Engineer: How does a nanobody grip a surface that mixes exposed aromatic rings with a crowd of positively charged arginines? That is the problem at this site on a probable nicotinate-nucleotide adenylyltransferase from Pseudomonadota.

The target sequence is MTGSFDLPWSDPRLRIPHAEPGNRIGLFGGSFNPPHSGHRLVAEVALKRLGLNQVWWMVTPGNPLKDHANLAPLSERLDEVARYADHPAMRVTALEARFASSYSARTIDRLIRLRPRLTFVWIMGADNLAGFHRWQDWRGIMQRLPVAIVDRPGATLSPLSAPAAHSFAAARVDEACAASLASRAPPAWTFLHTPLDSTSSTALRDRPGRENPRRSATMP

The starting nanobody is QVQLQESGGGSVQAGGSLTLSCAASGYTFSDYISGWFRQAPGKENEGVAAISGDDGTTTYADSVKGRFTISRDNAKDTVYLRMNSLKPEDTAIYYCASASLYGDPDDDNVYWGQGTQVTVSS

The predicted pose of the binder on its target:
Amino acid sequence: MTGSFDLPWSDPRLRIPHAEPGNRIGLFGGSFNPPHSGHRLVAEVALKRLGLNQVWWMVTPGNPLKDHANLAPLSERLDEVARYADHPAMRVTALEARFASSYSARTIDRLIRLRPRLTFVWIMGADNLAGFHRWQDWRGIMQRLPVAIVDRPGATLSPLSAPAAHSFAAARVDEACAASLASRAPPAWTFLHTPLDSTSSTALRDRPGRENPRRSATMP
Amino acid sequence: QVQLQESGGGSVQAGGSLTLSCAASGYTFSDYISGWFRQAPGKENEGVAAISGDDGTTTYADSVKGRFTISRDNAKDTVYLRMNSLKPEDTAIYYCASASLYGDPDDDNVYWGQGTQVTVSS
């Protein structure tokens, strides 16, 4: 299924999320098939450590040339992501589904053009850094906006030896200065360590009394 | 106010060609996605083809890929669907549609034309 028709065009989950001018936005893209507590850890660490106003969970519609029978329908993945992105500063969108974009650099170009008063930071888990140099126009991503890499369960110390990390070593921002990342001219990137990768994600997900600010009594 | 008006529908034999037009007013193409949907008798409305106004990127349903071409003429504020190698299965009412790329809450409507009939006989 191609992106422009994966959902009805009237679906509100296709919207670019609302944000006030000057807001600092983390872009967290993925197939989320399914989403899990490791994804929530990445988003939450980025939100706090970078001083972001919002993190946008950008659920990809899929790539017909690469996707196989195991990709759940976009609407189901959006519903599942909404359960994990229940924080007041997190937003869930499939904004790529109208744009028919199939790769991150193009989506980033569009967002910067359409929302020039917002500041964007690209967020990814450390598991993606080793292969980041194989993404279409990955150097262009590094040159368009700051990039934050967040350590995840199963990541190795080798993420810093990745080709992308070597190629942009001079642009690395010390983790202690991560709060300044969003305001830096690209290229700029930082690597954020986490203290309890696997255990913390599970414990945070299972806490009693979790609030869901998006839940309301009635939807029109 | 966005208004869309389709034209170019009609009857054609299998293997034939038609070009549909959608005249648009009330918006700037670069801010919108435009496209064609169709509804065959007894079937759900389905997307056929779309073109993004900001960079001209196109999308096609698998059933029409290679046979249909969507394009636009900014000077005429018109979107076209050139349909070649038509099959009886392409028989439907074709609707032009447009929606804002911005996702602006004040302009997040989907705008529809009235539809134009395409009939493909064997």
């Amino acid at each position: 299924m191609t992106g422009s028709f994966d959902l009805p065009w009237s679906d509100p989950r296709l919207r670019i999320p609302h944000a006030e001018p000057g807001n600092r936005i983390g872009l967290f893209g993925g197939s989320f098939n399914p989403p899990h507590s490791g994804h929530r850890l990445v988003a939450e660490v980025a939100l706090k450590r970078l001083g972001l106003n919002q993190v946008w969970w950008m659920v990809t519609p899929g790539n017909p040339l690469k996707d196989h029978a195991n990709l759940a329908p976009l609407s189901e993945r959006l519903d599942e992501v909404a359960r994990y992105a229940d924080h007041p500063a997190m937003r869930v969108t499939a904004l790529e589904a109208r744009f028919a974009s199939s790769y991150s650099a193009r989506t980033i170009d569009r967002l910067i053009r359409l929302r020039p008063r917002l500041t964007f930071v690209w967020i990814m888990g450390a598991d993606n850094l080793a292969g980041f140099h194989r993404w279409q126009d990955w150097r262009g991503i590094m040159q368009r906006l700051p990039v934050a890499i967040v350590d995840r369960p199963g990541a190795t110390l080798s993420p810093l030896s990745a080709p992308a990390a070597h190629s942009f070593a001079a642009a690395r921002v010390d983790e202690a200065c991560a709060a300044s990342l969003a305001s830096r001219a690209p290229p700029a990137w930082t690597f954020l360590h986490t203290p309890l990768d696997s255990t913390s994600s599970t414990a945070l997900r299972d806490r009693p009394g979790r609030e869901n600010p998006r839940r309301s009594a009635t939807m029109p | 106010q966005v208004q869309l008006q389709e034209s170019g529908g009609g009857s054609v034999q299998a293997g034939g060609s038609l070009t549909l037009s959608c005249a648009a007013s009330g918006y700037t193409f670069s801010d919108y996605i435009s496209g064609w949907f169709r509804q065959a008798p007894g079937k759900e409305n389905e997307g056929v083809a779309a073109i993004s106004g900001d960079d001209g990127t196109t999308t096609y349903a698998d059933s029409v890929k290679g046979r249909f071409t969507i394009s636009r003429d900014n000077a005429k504020d018109t979107v076209y669907l050139r349909m070649n190698s038509l099959k009886p299965e392409d028989t439907a009412i074709y609707y032009c549609a447009s929606a804002s790329l911005y996702g602006d809450p004040d302009d997040d409507n989907v705008y529809w034309g009235q539809g134009t009939q395409v009939t493909v006989s064997s």

Analyst: Rings offer nonpolar surface to cover, while arginines invite salt bridges and hydrogen bonds. All structures and binding effects here come from evaluating computer-modelled interfaces, not from measurement. Numbering runs sequentially along each chain, without an antibody scheme, and residues are the binder's unless marked as the target's.

Engineer: The first trial is Ile33Trp + Ala50Phe + Gly103Gln + Val110Gln. Ile33, Ala50 and Val110 all rest against target Trp9, while Gly103 grazes target Arg15, Ile16 and Arg115. What happens?

Analyst: The variant is predicted to bind far worse, with no reliable placement on the target. Two new rings beside target Trp9 may crowd it, but no single substitution can be blamed.

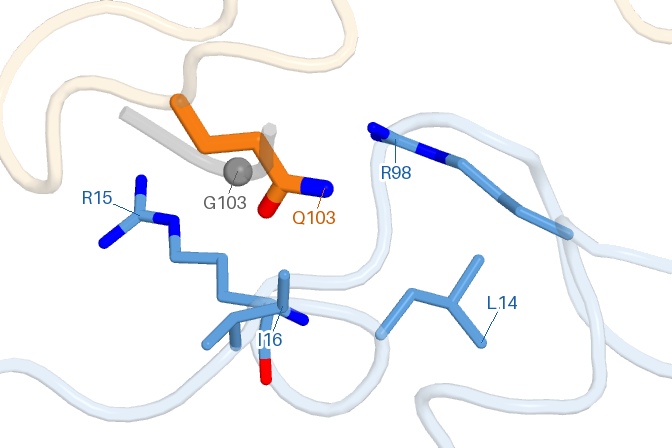
Gly103Gln overlaid on the earlier pose near target Arg15 and Ile16, with old side chains gray, new ones orange and target residues blue. Throughout, dashed lines are the polar contacts of just the one model drawn; the text goes by what most predictions agree on, which may be fewer bonds.

Engineer: What about Ile33Leu + Leu101Lys? Ile33 in CDR1 touches target Trp9 and Arg98, and Leu101 in CDR3 lies against target Phe99.

Analyst: That pair is expected to reduce affinity sharply, leaving the binding mode uncertain. Lysine puts a charge where a hydrocarbon covered a ring, a plausible cost, though the altered branching at 33 could also matter.

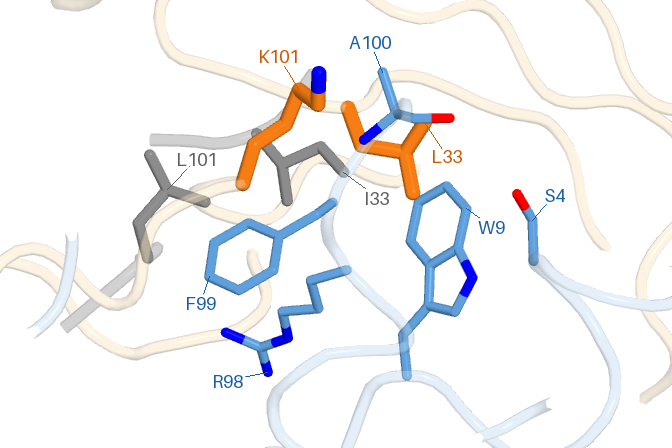
Ile33Leu + Leu101Lys with target Trp9, Arg98 and Phe99.

Engineer: Next is Ser30Thr + Ile33Val + Ala99Lys + Pro105Glu. Besides Ile33's contacts, Ala99 brushes target Trp9 and Arg98; Ser30 and Pro105 have no lasting partners.

Analyst: This is predicted to be helpful and becomes the working design. Val33 keeps target Trp9, Lys99 packs against target Trp9 and Arg98, and Glu105 meets target Arg15. Thr30 stays uninvolved, while Ser52 gains a hydrogen bond to the backbone of target Ala100. Lysine's long hydrocarbon stem may offset the nearby like charge, but the four share the credit.

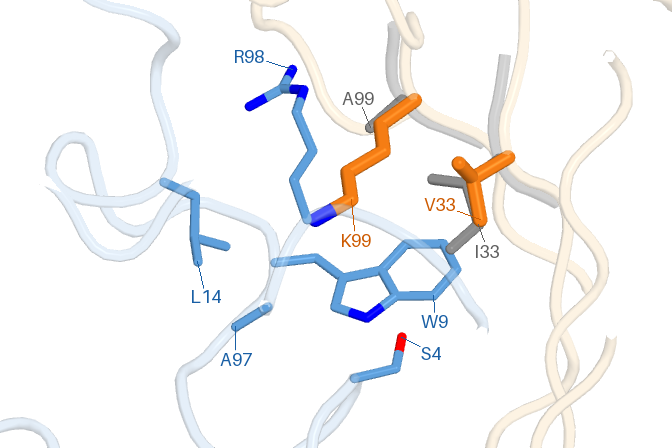
Ala99Lys and Ile33Val beside target Trp9 and Arg98.

Engineer: And Ile51Asp + Thr57Leu + Ser98Pro + Asp108Glu? Ile51 has no regular contact, Thr57 hydrogen-bonds to target Arg110, Ser98 skims target Trp9, and Asp108 forms salt bridges with target Arg15 and Arg98.

Analyst: Together they are predicted to be very damaging, and no dependable complex emerges. Leucine lacks the hydroxyl for that hydrogen bond, and aspartate or proline could disturb the nanobody's own fold.

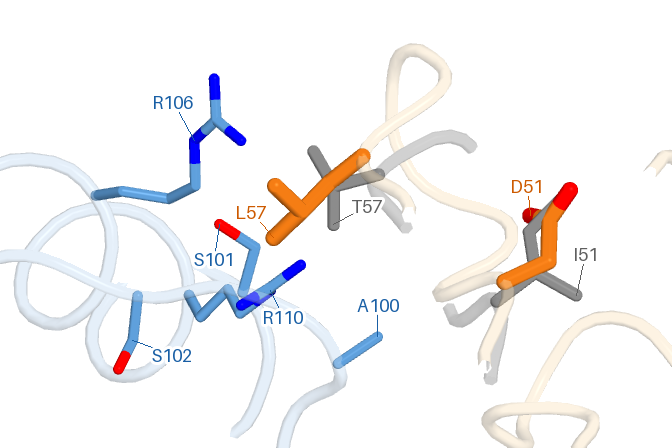
Thr57Leu and Ile51Asp overlaid on the earlier pose near target Ala100 and Arg110.

Engineer: Consider Ala50Tyr + Asp107Leu. Ala50 in CDR2 sits against target Phe5 and Trp9, and Asp107 just reaches target Arg98.

Analyst: The result is predicted to bind worse. Tyr50 keeps both aromatic partners, but Leu107 has none. Target Phe5 leaves framework Phe37 and meets Thr59 and Ala61, suggesting that tyrosine displaces the ring from its seat.

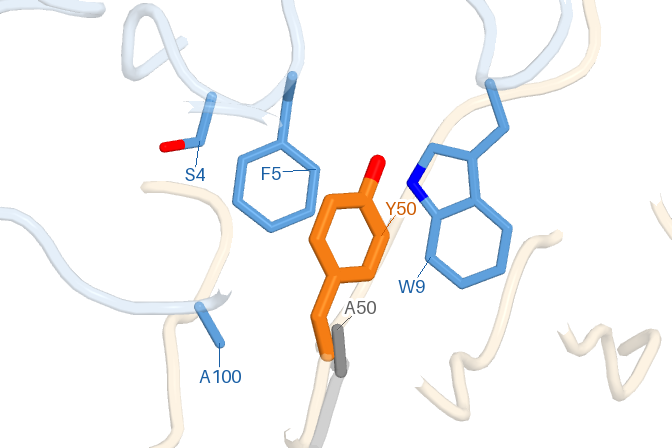
Ala50Tyr beside target Phe5 and Trp9.

Engineer: How about Val33Thr + Lys99Tyr + Leu101Val + Asp104Tyr? Val33 and Lys99 touch target Trp9, Leu101 covers target Phe99, and Asp104 pairs with target Arg115.

Analyst: A large loss of affinity is expected, with no credible docking. Removing a salt bridge while reshaping three packing residues offers several possible causes.

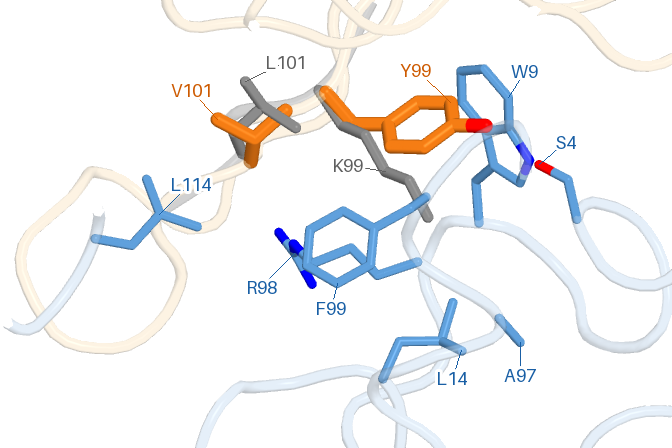
Lys99Tyr and Leu101Val overlaid on the earlier pose near target Trp9, Arg98 and Phe99.

Engineer: Take Gly35Val + Ala50Phe + Thr58Tyr + Ser98Tyr. Gly35 and Ser98 lightly touch target Trp9, Ala50 packs against it, and Thr58 grazes target Ala100.

Analyst: These are predicted to be strongly harmful, and the nanobody's position becomes unclear. Three small residues around the target tryptophan grow at once, probably filling space that its ring needs.

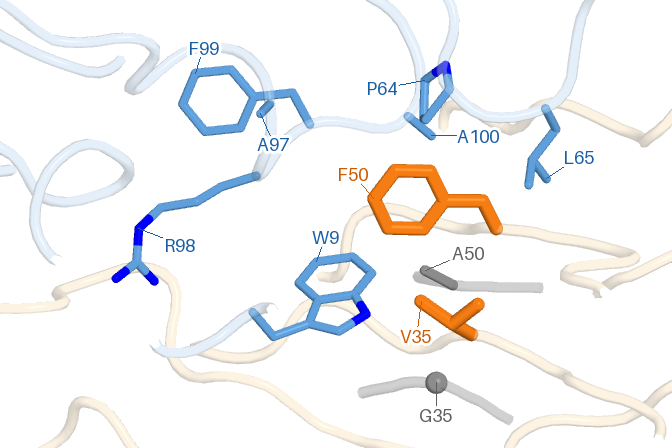
Ala50Phe and Gly35Val near target Trp9 and Ala100.

Engineer: What does Asp55Gln do alone? Asp55 in CDR2 makes a salt bridge with target Arg110.

Analyst: It is expected to reduce affinity greatly, with no settled pose. Glutamine can hydrogen-bond but is neutral and longer, so this arginine-rich helix seems to favor a short acid.

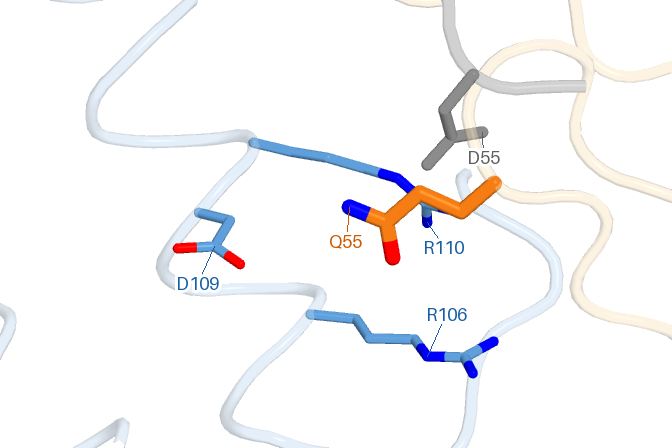
Asp55Gln near target Arg106, Asp109 and Arg110.

Engineer: And Asp104Trp? Asp104 in CDR3 is paired with target Arg115.

Analyst: This too is predicted to bind much worse, without a trustworthy arrangement. Aromatic rings can stack on arginine, but neither tryptophan here nor the earlier tyrosine appears to replace aspartate. Lost charge or added bulk could be responsible.

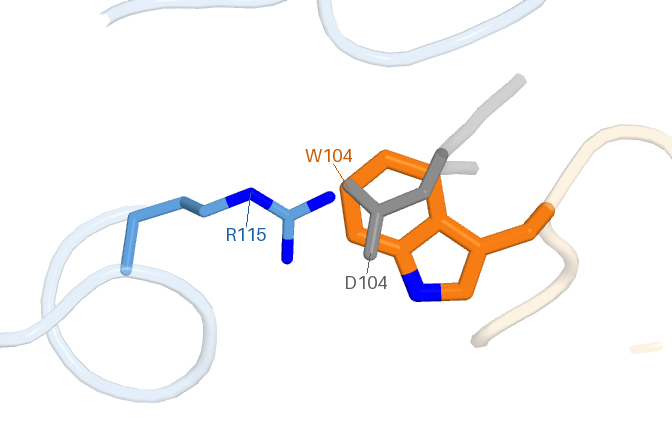
Asp104Trp beside target Arg115.

Engineer: Now Asp55Tyr + Ala97Leu, where Asp55 bridges to target Arg110 and Ala97 touches target Trp9.

Analyst: The combination is predicted to be severely damaging, and the interface is left unresolved. Losing the acid may suffice, as with glutamine, so leucine's own effect is unknown.

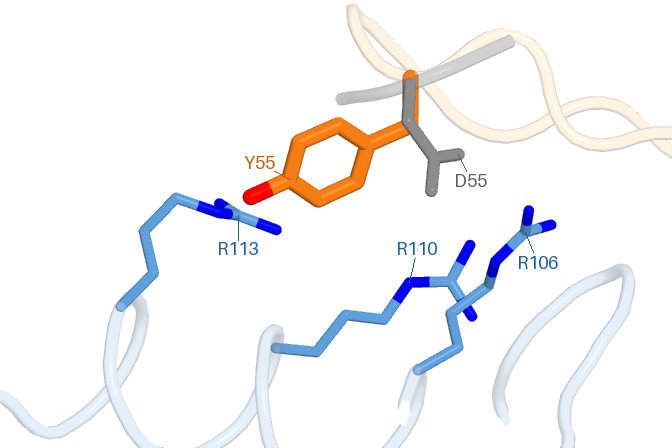
Asp55Tyr overlaid on the earlier pose near target Arg106, Arg110 and Arg113.

Engineer: What of Thr57Tyr + Thr59Pro? Thr57 hydrogen-bonds to target Arg110, and Thr59 rests on target Ala100.

Analyst: Binding is predicted to be far worse, with no convincing fit. Tyrosine's hydroxyl lies much farther from the backbone than threonine's, and proline may distort the strand.

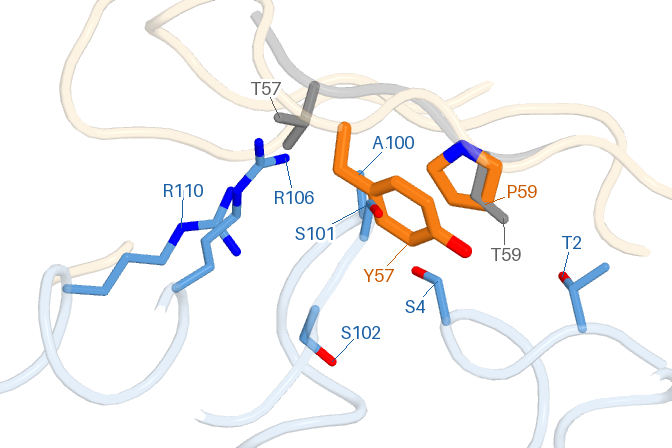
Thr57Tyr + Thr59Pro overlaid on the earlier pose near target Ala100, Ser101 and Arg110.

Engineer: Then comes Tyr102Leu. Tyr102 lies against target Leu114, and its backbone hydrogen-bonds to target Arg115.

Analyst: This one is expected to enhance affinity and joins the working design. The backbone bond survives, Ala50 gains contact with target Ala100, and packing on target Leu114 and between Asp54 and target Arg113 is lost. The ring seems dispensable, but these contacts do not explain the gain.

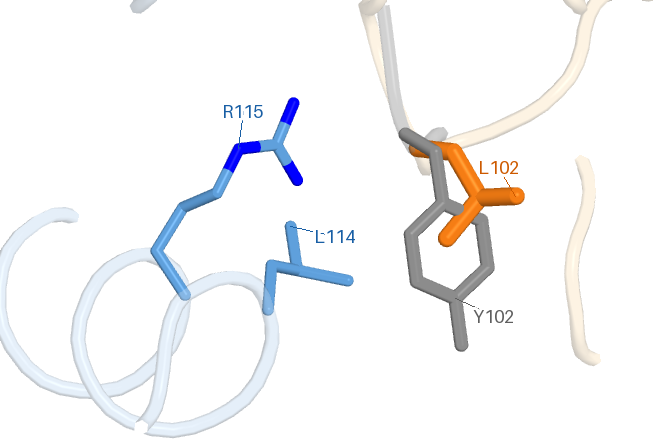
Tyr102Leu beside target Leu114 and Arg115.

Engineer: How does Asp54Asn + Lys99Leu + Leu101Phe + Gly103Ser fare? Asp54 bridges to target Arg110 and Arg113, Lys99 and Leu101 pack as before, and Gly103 shares a backbone hydrogen bond with target Ile16.

Analyst: It is predicted to be highly harmful, yielding no clear binding mode. Asparagine forfeits the salt bridges, and serine may restrict a backbone shape open to glycine, though neither is isolated.

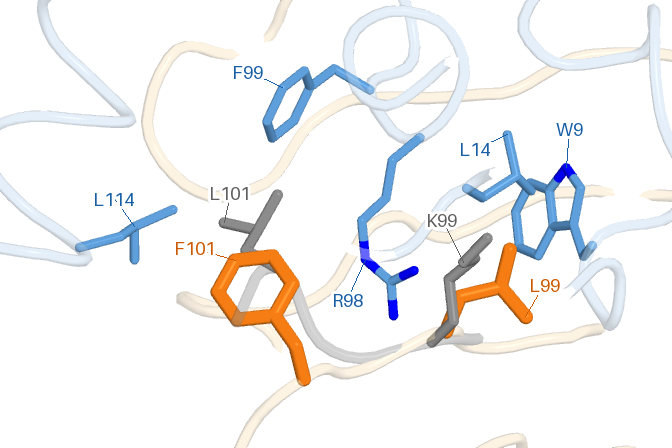
Leu101Phe and Lys99Leu overlaid on the earlier pose near target Trp9, Arg98 and Phe99.

Engineer: What about Thr57Ser + Asp107Asn? In the working design, Thr57 only skims target Ala100, Ser101 and Arg110, and Asp107 skims target Arg98.

Analyst: The pair is predicted to be advantageous, and both are carried forward. Ser57 hydrogen-bonds to target Arg110 and the backbone of target Ser101, while Asn107 remains peripheral. Dropping a methyl may let the hydroxyl approach more closely, which fits the losses with larger residues there, although asparagine could contribute.

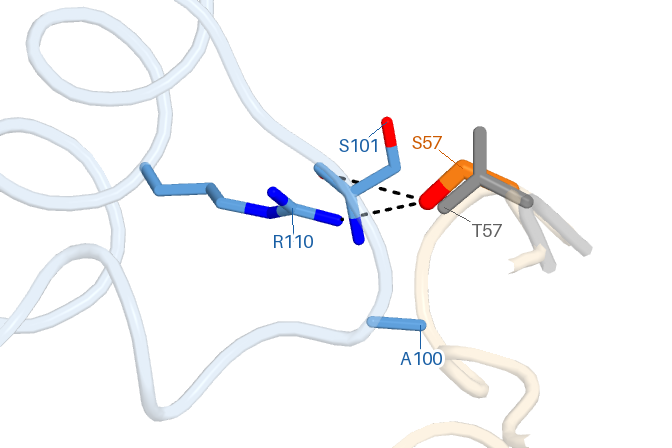
Thr57Ser with target Ala100, Ser101 and Arg110.

Engineer: And Ser34Phe + Ile51Val? They have only glancing contact with target Trp9 and Ala100, respectively.

Analyst: They are predicted to be tolerated, with about the same binding, so the working design stays. Both contacts remain marginal, perhaps because these side chains face away from the target.

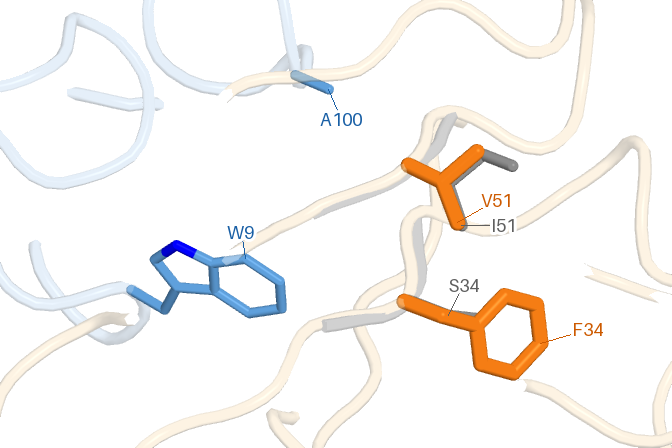
Ser34Phe + Ile51Val near target Trp9 and Ala100.

Engineer: Next, Ser52Leu + Ser98Thr + Leu101Lys + Val110Thr. Ser52 hydrogen-bonds to target Arg110 and the backbone of target Ala100. Ser98 grazes target Trp9, Leu101 covers target Phe99, and Val110 touches target Trp9 and Ser10.

Analyst: Affinity is expected to fall steeply, and no pose is well supported. A bonding hydroxyl disappears while two nonpolar contacts turn polar, and any of these could be costly.

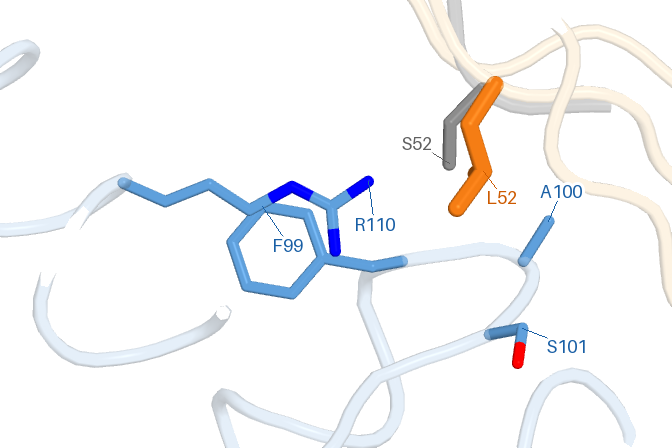
Ser52Leu overlaid on the earlier pose near target Ala100, Ser101 and Arg110.

Engineer: What about restoring starting residues with Ser57Thr + Lys99Ala + Leu102Tyr + Glu105Pro? Ser57 has its two hydrogen bonds, and Lys99 packs on target Trp9 and Arg98, also bonding to the latter's backbone. Leu102's backbone binds target Arg115, and Glu105 brushes target Arg15.

Analyst: The reversal is predicted to bind far worse. Thr57 touches target Ala100 and Ser101 without the hydrogen bonds, and Ala99 retains only packing on target Arg98. Tyr102 meets target Ile16 and Leu114 but loses its backbone bond, and Pro105 makes only faint contacts. The new packing apparently cannot repay the lost bonds.

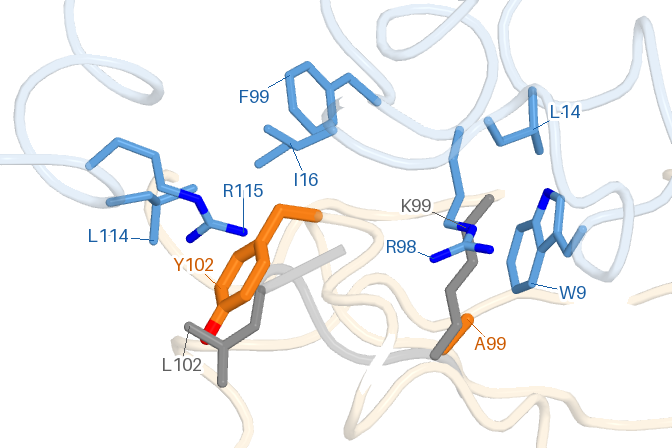
Leu102Tyr and Lys99Ala near target Trp9, Ile16, Arg98 and Leu114.

Engineer: Which design is best overall?

Analyst: The working design, carrying Ser30Thr + Ile33Val + Thr57Ser + Ala99Lys + Tyr102Leu + Pro105Glu + Asp107Asn. It is predicted to bind far better than the start, with a confidently modelled interface.

Its sequence is QVQLQESGGGSVQAGGSLTLSCAASGYTFTDYVSGWFRQAPGKENEGVAAISGDDGSTTYADSVKGRFTISRDNAKDTVYLRMNSLKPEDTAIYYCASKSLLGDEDNDNVYWGQGTQVTVSS

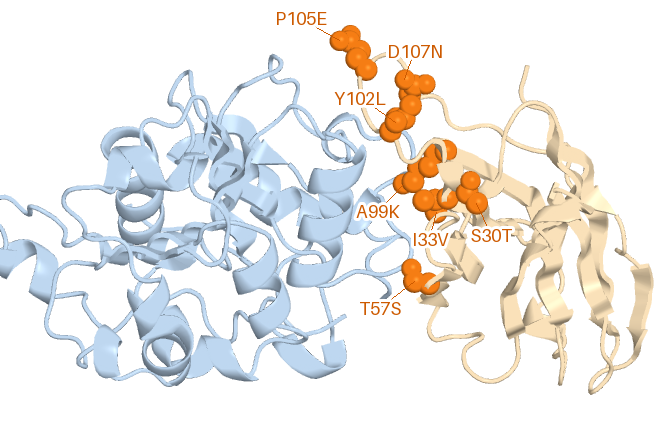
The whole final complex, with the target pale blue, the binder pale orange and side chains that differ from the start as orange spheres.

Engineer: So what does this target want from a binder?

Analyst: The predictions favor a roomy nonpolar seat for target Phe5 and Trp9, built from Val33, Phe37, Ala50, Ala97, Val110 and the stem of Lys99. They favor leucine at 101 against target Phe99, though that position never changes alone.

The target's arginines call for short acids: Asp54 and Asp55 facing target Arg106, Arg110 and Arg113, and Asp108 facing target Arg15 and Arg98. Asp104 is also worth keeping, although its salt bridge is not evident in the final model. Small hydroxyls at 52 and 57 suit target Arg110 and the nearby backbone. The CDR3 backbone adds hydrogen bonds through Ser100, Leu102 and Gly103, with leucine preferred to tyrosine at 102.

The clearest predicted penalties come from replacing Asp55 with glutamine or Asp104 with tryptophan. On the weaker evidence of combined substitutions, the predictions also argue against rings at 50, bulk at 52 or 57, and positive charge at 101.